# Fitting a nanobody to a GYD domain protein

This site on a GYD domain-containing protein from Pseudomonadota mixes nonpolar helix surfaces with charged side chains and exposed backbone. A binder must cover the greasy parts while compensating any polar group it takes away from water.

Target sequence: MALETYLVQVAFTAEAMAGLVKHPENRLSSMIPIVEKMGGKFIGSWISFGEYDSIAVIEMPDHVHIKAFSMAAMAGGGLRHFHITPMISFEKGVEAMKLAGSLAYQAPQED

Starting nanobody: EVQLVESGGGVVQPGGSLRLSCAASGFTLGDYYMYWYRQAAGIERELIAYIGPDGSTNYVDSVKGRFTISRDNSENTMYLQMNSLRAEDTGLYYCARFVLVVNPESYGIDLEDHWGQGTLVTVSS

Modelled complex:
């Protein structure tokens, strides 16, 4: 199955973070089965510093699948932000570079 | 009540064909993404194909070109046409529907998953 790759960055609400500090858990263990049942693949995740609290790299069948996942996660009320960055492989990037180099350019004409 | 019932499995020689059915009740099948999974002995279930509400389909590479998903909304039934069967296609085949649900107490999401009981496909000479 051809999967699309996404960088996911999430930020917790203060209340959700306080709950995790009081009762630490790895929320990842509950998310992996969900991603896989949706036809995706979990690549990895990390606690992050700065504006976001954690990041993950996941694969999903398409934009609808990743958006549905993000909507459900946001509706759960423990997140204040869920940011999705679609990504392509470097090999696909080379294909894009070749396409860009083959495009014709026409300079604007002055009056 | 949501129910899914698979049928159409059996024993077939390599190169043969089978058509599996997934009859749904308790919901309108055409309104949801619907999935086919298979499970070989000693292996986790693997997703092999799906069909979306708009009729779009997708397949894993190992079955692409050999398997075709379709549905008949008047019968509330999804099908999997399996051609050019190979020994490695042997397994228990499931249809599934998944619904993501909000879990406010855990600040997260849960998955309501609905599976059929499965139908066995055996490819042997």
């Amino acid at each position: 199955m051809a999967l699309e790759t996404y960088l996911v960055q999430v930020a917790f609400t203060a209340e959700a973070m306080a709950g995790l500090v009081k009762h630490p858990e790895n929320r990842l263990s509950s998310m992996i089965p969900i991603v896989e049942k949706m036809g995706g693949k979990f690549i990895g995740s990390w606690i992050s510093f700065g504006e976001y609290d954690s990041i993950a790299v996941i694969e999903m069948p398409d934009h609808v699948h990743i958006k549905a996942f993000s909507m459900a996660a946001m509706a759960g009320g423990g997140l204040r932000h869920f940011h999705i960055t679609p990504m392509i492989s470097f090999e696909k990037g080379v294909e894009a570079m070749k396409l860009a180099g083959s495009l014709a350019y026409q300079a604007p004409q002055e009056d | 009540e949501v129910q899914l019932v698979e049928s159409g499995g059996g024993v077939v020689q390599p190169g043969g064909s089978l058509r599996l059915s997934c009859a749904a009740s308790g919901f309108t099948l055409g309104d949801y993404y619907m999935y086919w999974y298979r499970q070989a002995a000693g292996i986790e279930r693997e997703l092999i194909a799906y069909i979306g509400p708009d009729g779009s389909t997708n397949y894993v590479d190992s079955v692409k070109g050999r398997f075709t998903i379709s549905r008949d909304n008047s019968e509330n039934t999804m099908y999997l046409q399996m051609n050019s069967l190979r020994a490695e296609d042997t397994g228990l085949y499931y249809c599934a529907r998944f619904v993501l649900v909000v879990n406010p107490e855990s600040y997260g999401i849960d998955l309501e998953d609905h599976w059929g009981q499965g139908t066995l496909v055996t490819v042997s000479s």

All structures and binding changes here come from a computational model, with none measured. Numbering is sequential along each chain rather than following an antibody scheme. Each step makes one or more swaps in the parent sequence, the best nanobody so far, and only a predicted gain is carried forward.

## The CDR1 and CDR3 binding loops

Problem: What does Y33N, a smaller polar side chain in CDR1, do?

Solution: It is predicted to diminish binding greatly. Y33 rests against target V64 and H65, whereas the variant cannot be placed reliably. Asparagine probably cannot cover the surface that the ring does.

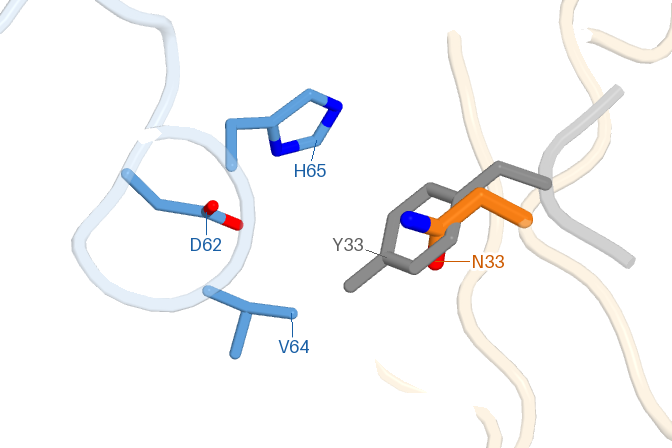
Y33N is shown with the old side chain gray, the new one orange, and target D62, V64 and H65 blue. The close-ups each come from a single predicted structure, whose polar contacts are dashed; only those that persist from model to model count as bonds in the text.

Problem: Does adding a small side chain to CDR3 with G108S matter?

Solution: Predicted binding is essentially unchanged. Glycine grazes target R27 and G76, and serine only G76, while binder V102 shifts from target G76 to A72. The parent sequence keeps glycine.

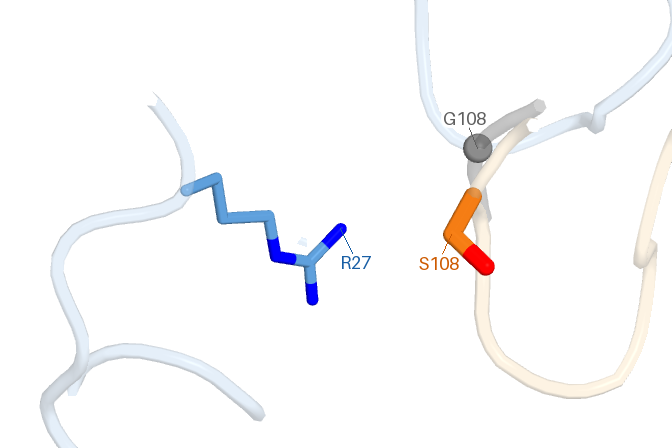
G108S is shown with target R27.

Problem: How does S106N/D113N, which puts two amides in CDR3, fare?

Solution: The pair brings a predicted gain and is kept. Where serine only brushed target R27, N106 makes a backbone hydrogen bond to it. Position 113 trades its salt bridge with target K37 for a glancing contact. Exposed salt bridges often barely repay the cost of shedding water, but this step alone cannot assign the credit.

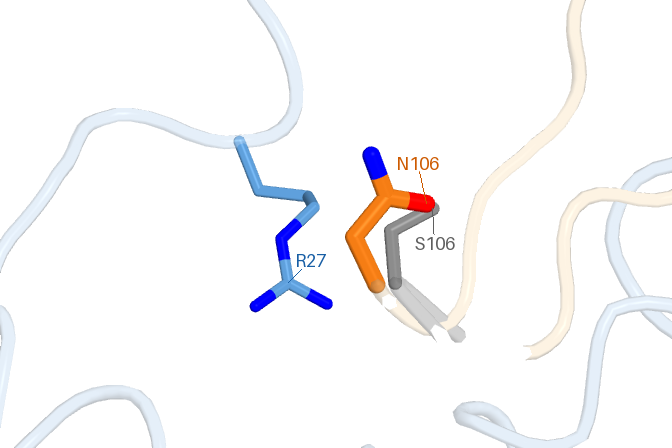
S106N appears beside target R27.

Problem: What happens when V102G removes a CDR3 side chain?

Solution: Predicted binding is stronger, and glycine joins the parent sequence. Valine lay against target A75 and G76, while glycine only skims these and A72. Elsewhere, binder Y33 gains a hydrogen bond to target D62, and the backbones of binder Y59 and target M1 form another. Less bulk may let the whole nanobody settle more closely.

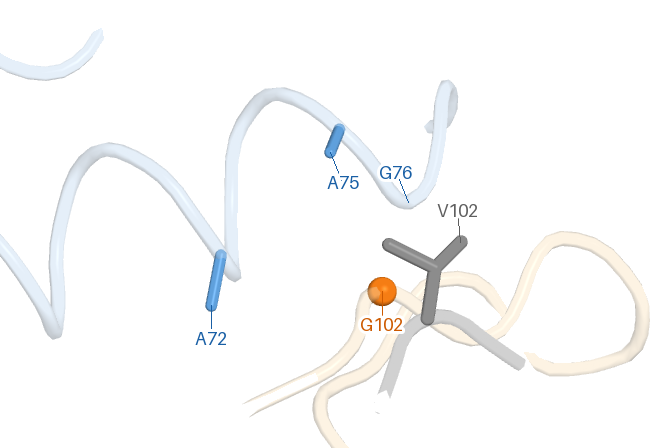
V102G is drawn with target A72, A75 and G76.

Problem: What do two negative charges, N106D/Y107D, do in this loop?

Solution: They are expected to hurt. D106 loses steady contact, and D107 takes over the backbone hydrogen bond to target R27 but lacks tyrosine's packing against target A16, R27 and G78. Hydrogen bonds to target M1 also disappear. Either the missing ring or the added charge could be responsible.

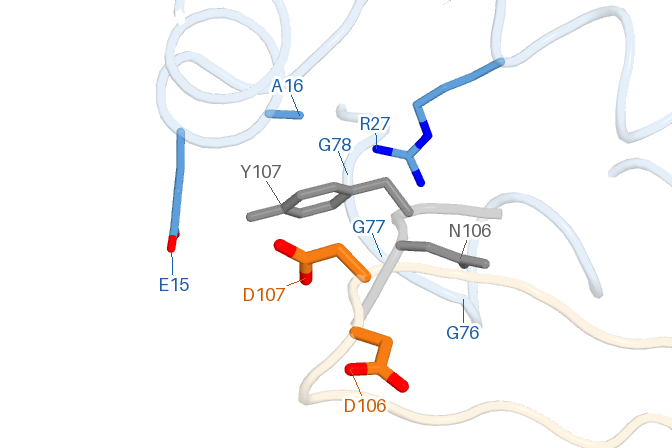
N106D/Y107D is shown with target E15, A16, R27 and G76 to G78.

## CDR2 and the middle of CDR3

Problem: How does N58L, exchanging an amide for a hydrocarbon in CDR2, compare?

Solution: The predicted loss is large. N58 touches target M1 and hydrogen-bonds to the backbone of target A2, while the leucine variant has no dependable bound arrangement. Leucine's side chain cannot make that bond, which may leave a backbone group without a partner.

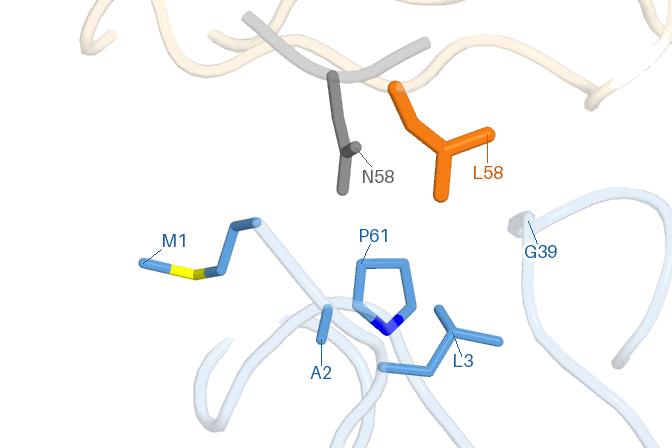
N58L appears with target M1, A2, L3, G39 and P61.

Problem: What follows if N106S restores the starting serine?

Solution: The calculation finds little difference, so N106 stays. Serine loses the backbone hydrogen bond to target R27 and makes no lasting contact. That bond therefore seems dispensable, which points to D113N as the likelier source of the earlier predicted gain.

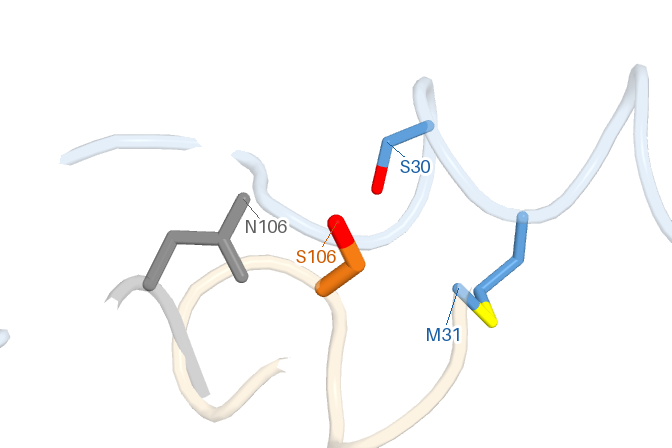
N106S is shown near target S30 and M31, with the old binder laid onto the new pose.

Problem: Does removing a hydroxyl with Y107F make a difference?

Solution: Predicted binding holds level, and tyrosine remains. The ring moves from target A16, R27 and G78 to F12, L20 and R27. Its new nonpolar neighbours may make up for those it leaves.

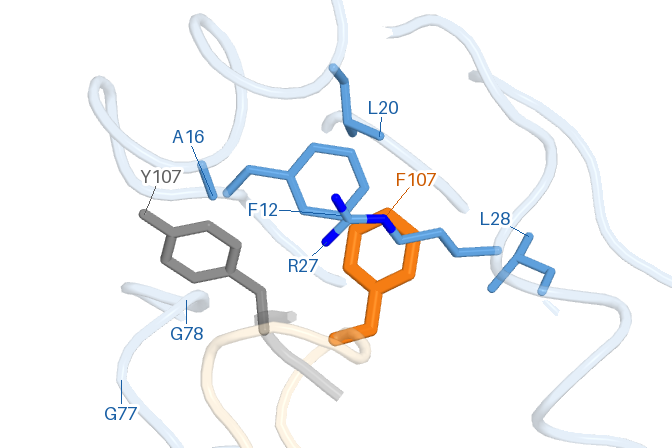
Y107F is drawn with target F12, A16, L20, R27 and G78.

## The target's helices and neighbouring loops

Problem: What comes of Y35F/I109M, two conservative swaps in CDR1 and CDR3?

Solution: Predicted binding is much weaker. In the parent sequence, Y35 hydrogen-bonds to target H65, and I109 nestles among target M31, I34, F69, A72 and A73. The variant's placement is uncertain. Phenylalanine lacks the hydroxyl and methionine is more flexible than isoleucine, so either could be at fault.

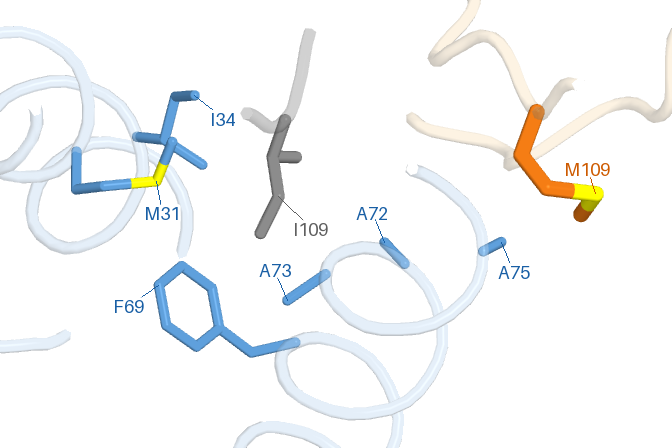
I109M is overlaid on the parent's pose with target M31, I34, F69, A72 and A73.

Problem: How does a nonpolar side chain fare in N106I?

Solution: The swap is neutral in the calculation and is not kept. Isoleucine preserves the backbone hydrogen bond to target R27, as a main-chain interaction need not depend on a polar side chain.

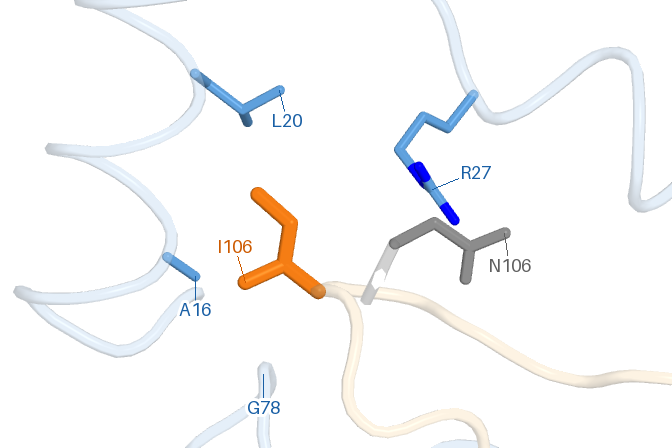
N106I appears with target A16, L20, R27 and G78, with the old binder laid onto the new pose.

Problem: What if Y35L/F98L turns rings in CDR1 and CDR3 into leucines?

Solution: The calculation strongly disfavors it. Y35 had bonded to target H65 and F98 had leaned on target K37, but the variant yields no trustworthy complex. Both variants that lose the Y35 hydroxyl fare badly, suggesting that it matters, although neither isolates it.

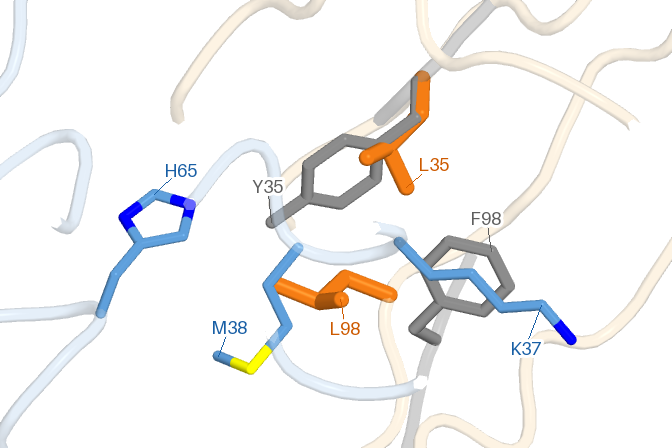
Y35L/F98L is overlaid on the parent's pose with target K37, M38 and H65.

Problem: How does N58V/Y107R, a branched hydrocarbon in CDR2 and a positive charge in CDR3, compare?

Solution: It is predicted to diminish binding. V58 still touches target M1 but, like leucine, cannot supply the hydrogen bond to target A2. R107 keeps tyrosine's contacts with target A16 and G78, leaving R27 and adding E15 and G77. The bonds from binder Y33 to target D62 and binder Y59 to target M1 also go. Why this pair costs less than N58L alone is unclear.

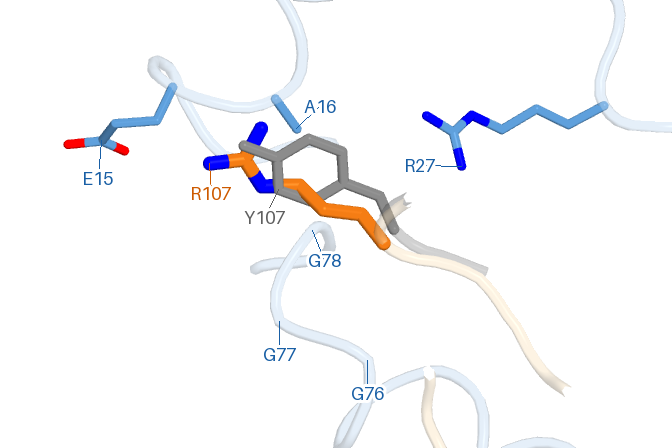
Y107R is shown with target E15, A16, R27 and G76 to G78.

## Around target H65, K37 and F69

Problem: What results from Y50I/N106E, which shrinks a CDR2 residue and adds an acid to CDR3?

Solution: The pair is predicted to boost binding and is carried forward. I50 retains tyrosine's contacts with target M1 and P61 but leaves H65, and E106 merely grazes target R27 instead of bonding to it. Binder L100 now reaches target F69, and binder Y107 reaches target G77. Since single swaps at 106 changed little, a better fit around I50 is plausible, though unproven.

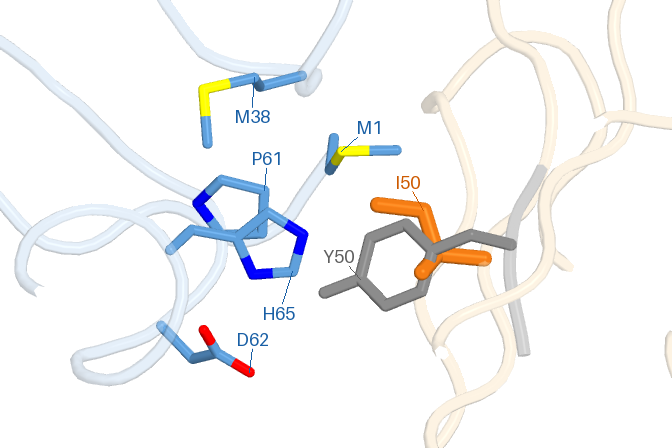
Y50I appears with target M1, M38, P61, D62 and H65.

Problem: What does an acid do in CDR1, as Y33D?

Solution: It is expected to hurt severely. Y33 covers target V64 and H65 and hydrogen-bonds to D62, while the variant finds no convincing position. Like asparagine, aspartate probably suffers from lacking the ring, and it may also repel target D62.

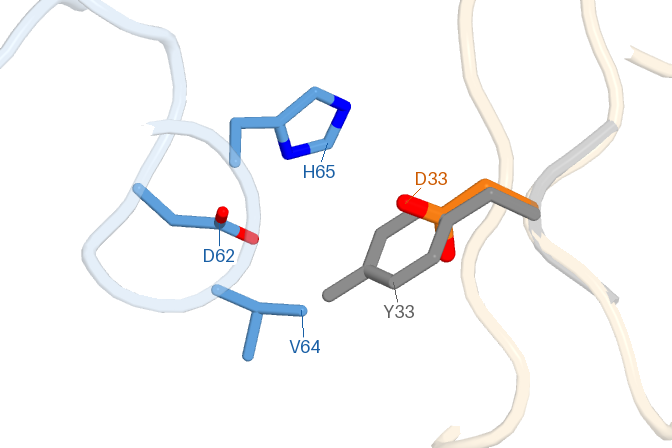
Y33D is overlaid on the parent's pose with target D62, V64 and H65.

Problem: Does N113Q, lengthening a CDR3 amide by one carbon, change anything?

Solution: The calculation favors it, and it enters the parent sequence. N113 had no persistent contact, whereas Q113 lies against target K37 and hydrogen-bonds to it, probably thanks to its longer reach. Binder Y35 and L111 also pick up target M38, although a few contacts lapse, including that of binder L100 with target A72.

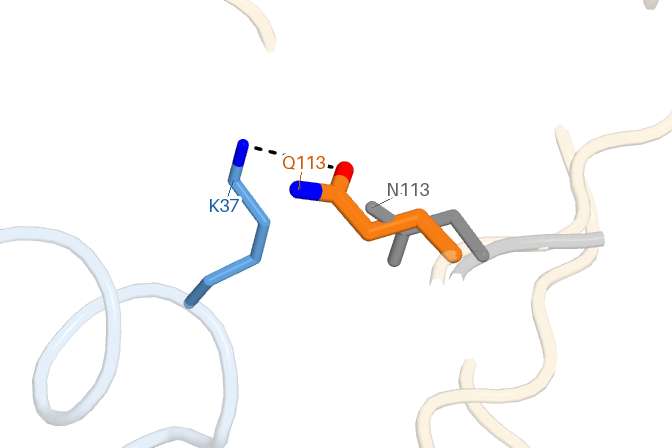
N113Q is drawn with target K37.

Problem: How does L100W/I109F, placing two aromatic side chains in CDR3, fare?

Solution: The result is a large predicted loss. Relative to leucine, W100 keeps target M38 and F69 and exchanges A68 for I34 and A72. F109 keeps target F69, A72 and A73 and exchanges I34 for M31. The binder's G108 gains a backbone bond to target G76, but its E106 loses the bond to target R27 and its Y107 leaves target A16. The combined bulk may displace the loop, although the contacts alone do not explain so steep a drop.

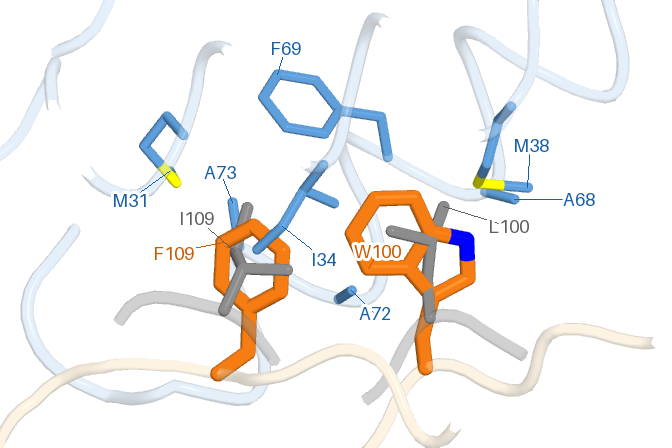
L100W/I109F appears with target M31, I34, M38, A68, F69, A72 and A73.

## The whole interface

The best design in the series carries Y50I/V102G/S106E/D113Q. Its interface is confidently modelled, and its predicted binding is much stronger than that of the starting nanobody.

Final nanobody: EVQLVESGGGVVQPGGSLRLSCAASGFTLGDYYMYWYRQAAGIERELIAIIGPDGSTNYVDSVKGRFTISRDNSENTMYLQMNSLRAEDTGLYYCARFVLVGNPEEYGIDLEQHWGQGTLVTVSS

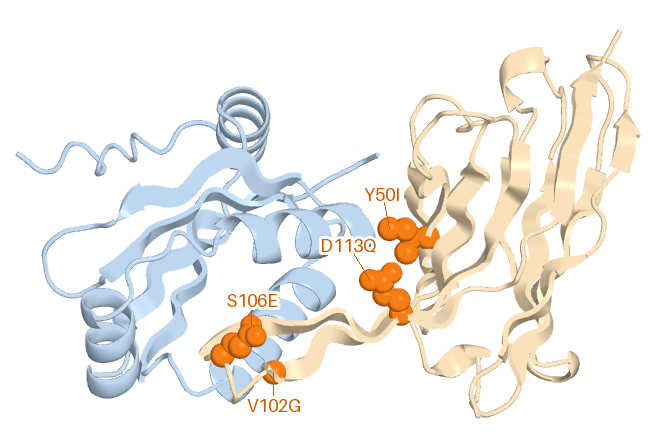
The final complex shows the target in pale blue and the binder in pale orange, with side chains that differ from the start as orange spheres.

The predictions favor a binder with Y33 covering target V64 and H65, and N58 bonding to the backbone of target A2. Paired swaps suggest also keeping Y35 for its bond to target H65, and the medium-sized aliphatic L100 and I109 on the patch around target F69. At target K37, the favored arrangement is a long, neutral amide at binder 113, supported by the packing of binder F98 and L111.

The calculation also prefers glycine to valine at binder 102, and favors I50 when tested alongside E106. Position 107 accepts tyrosine or phenylalanine, 106 tolerates varied chemistry, and 108 accepts serine. The predictions argue against short polar residues at 33, hydrocarbons at 58, and enlarging 100 and 109 together. Less certainly, they also disfavor losing the hydroxyl at 35 or replacing the ring at 107 with a charge.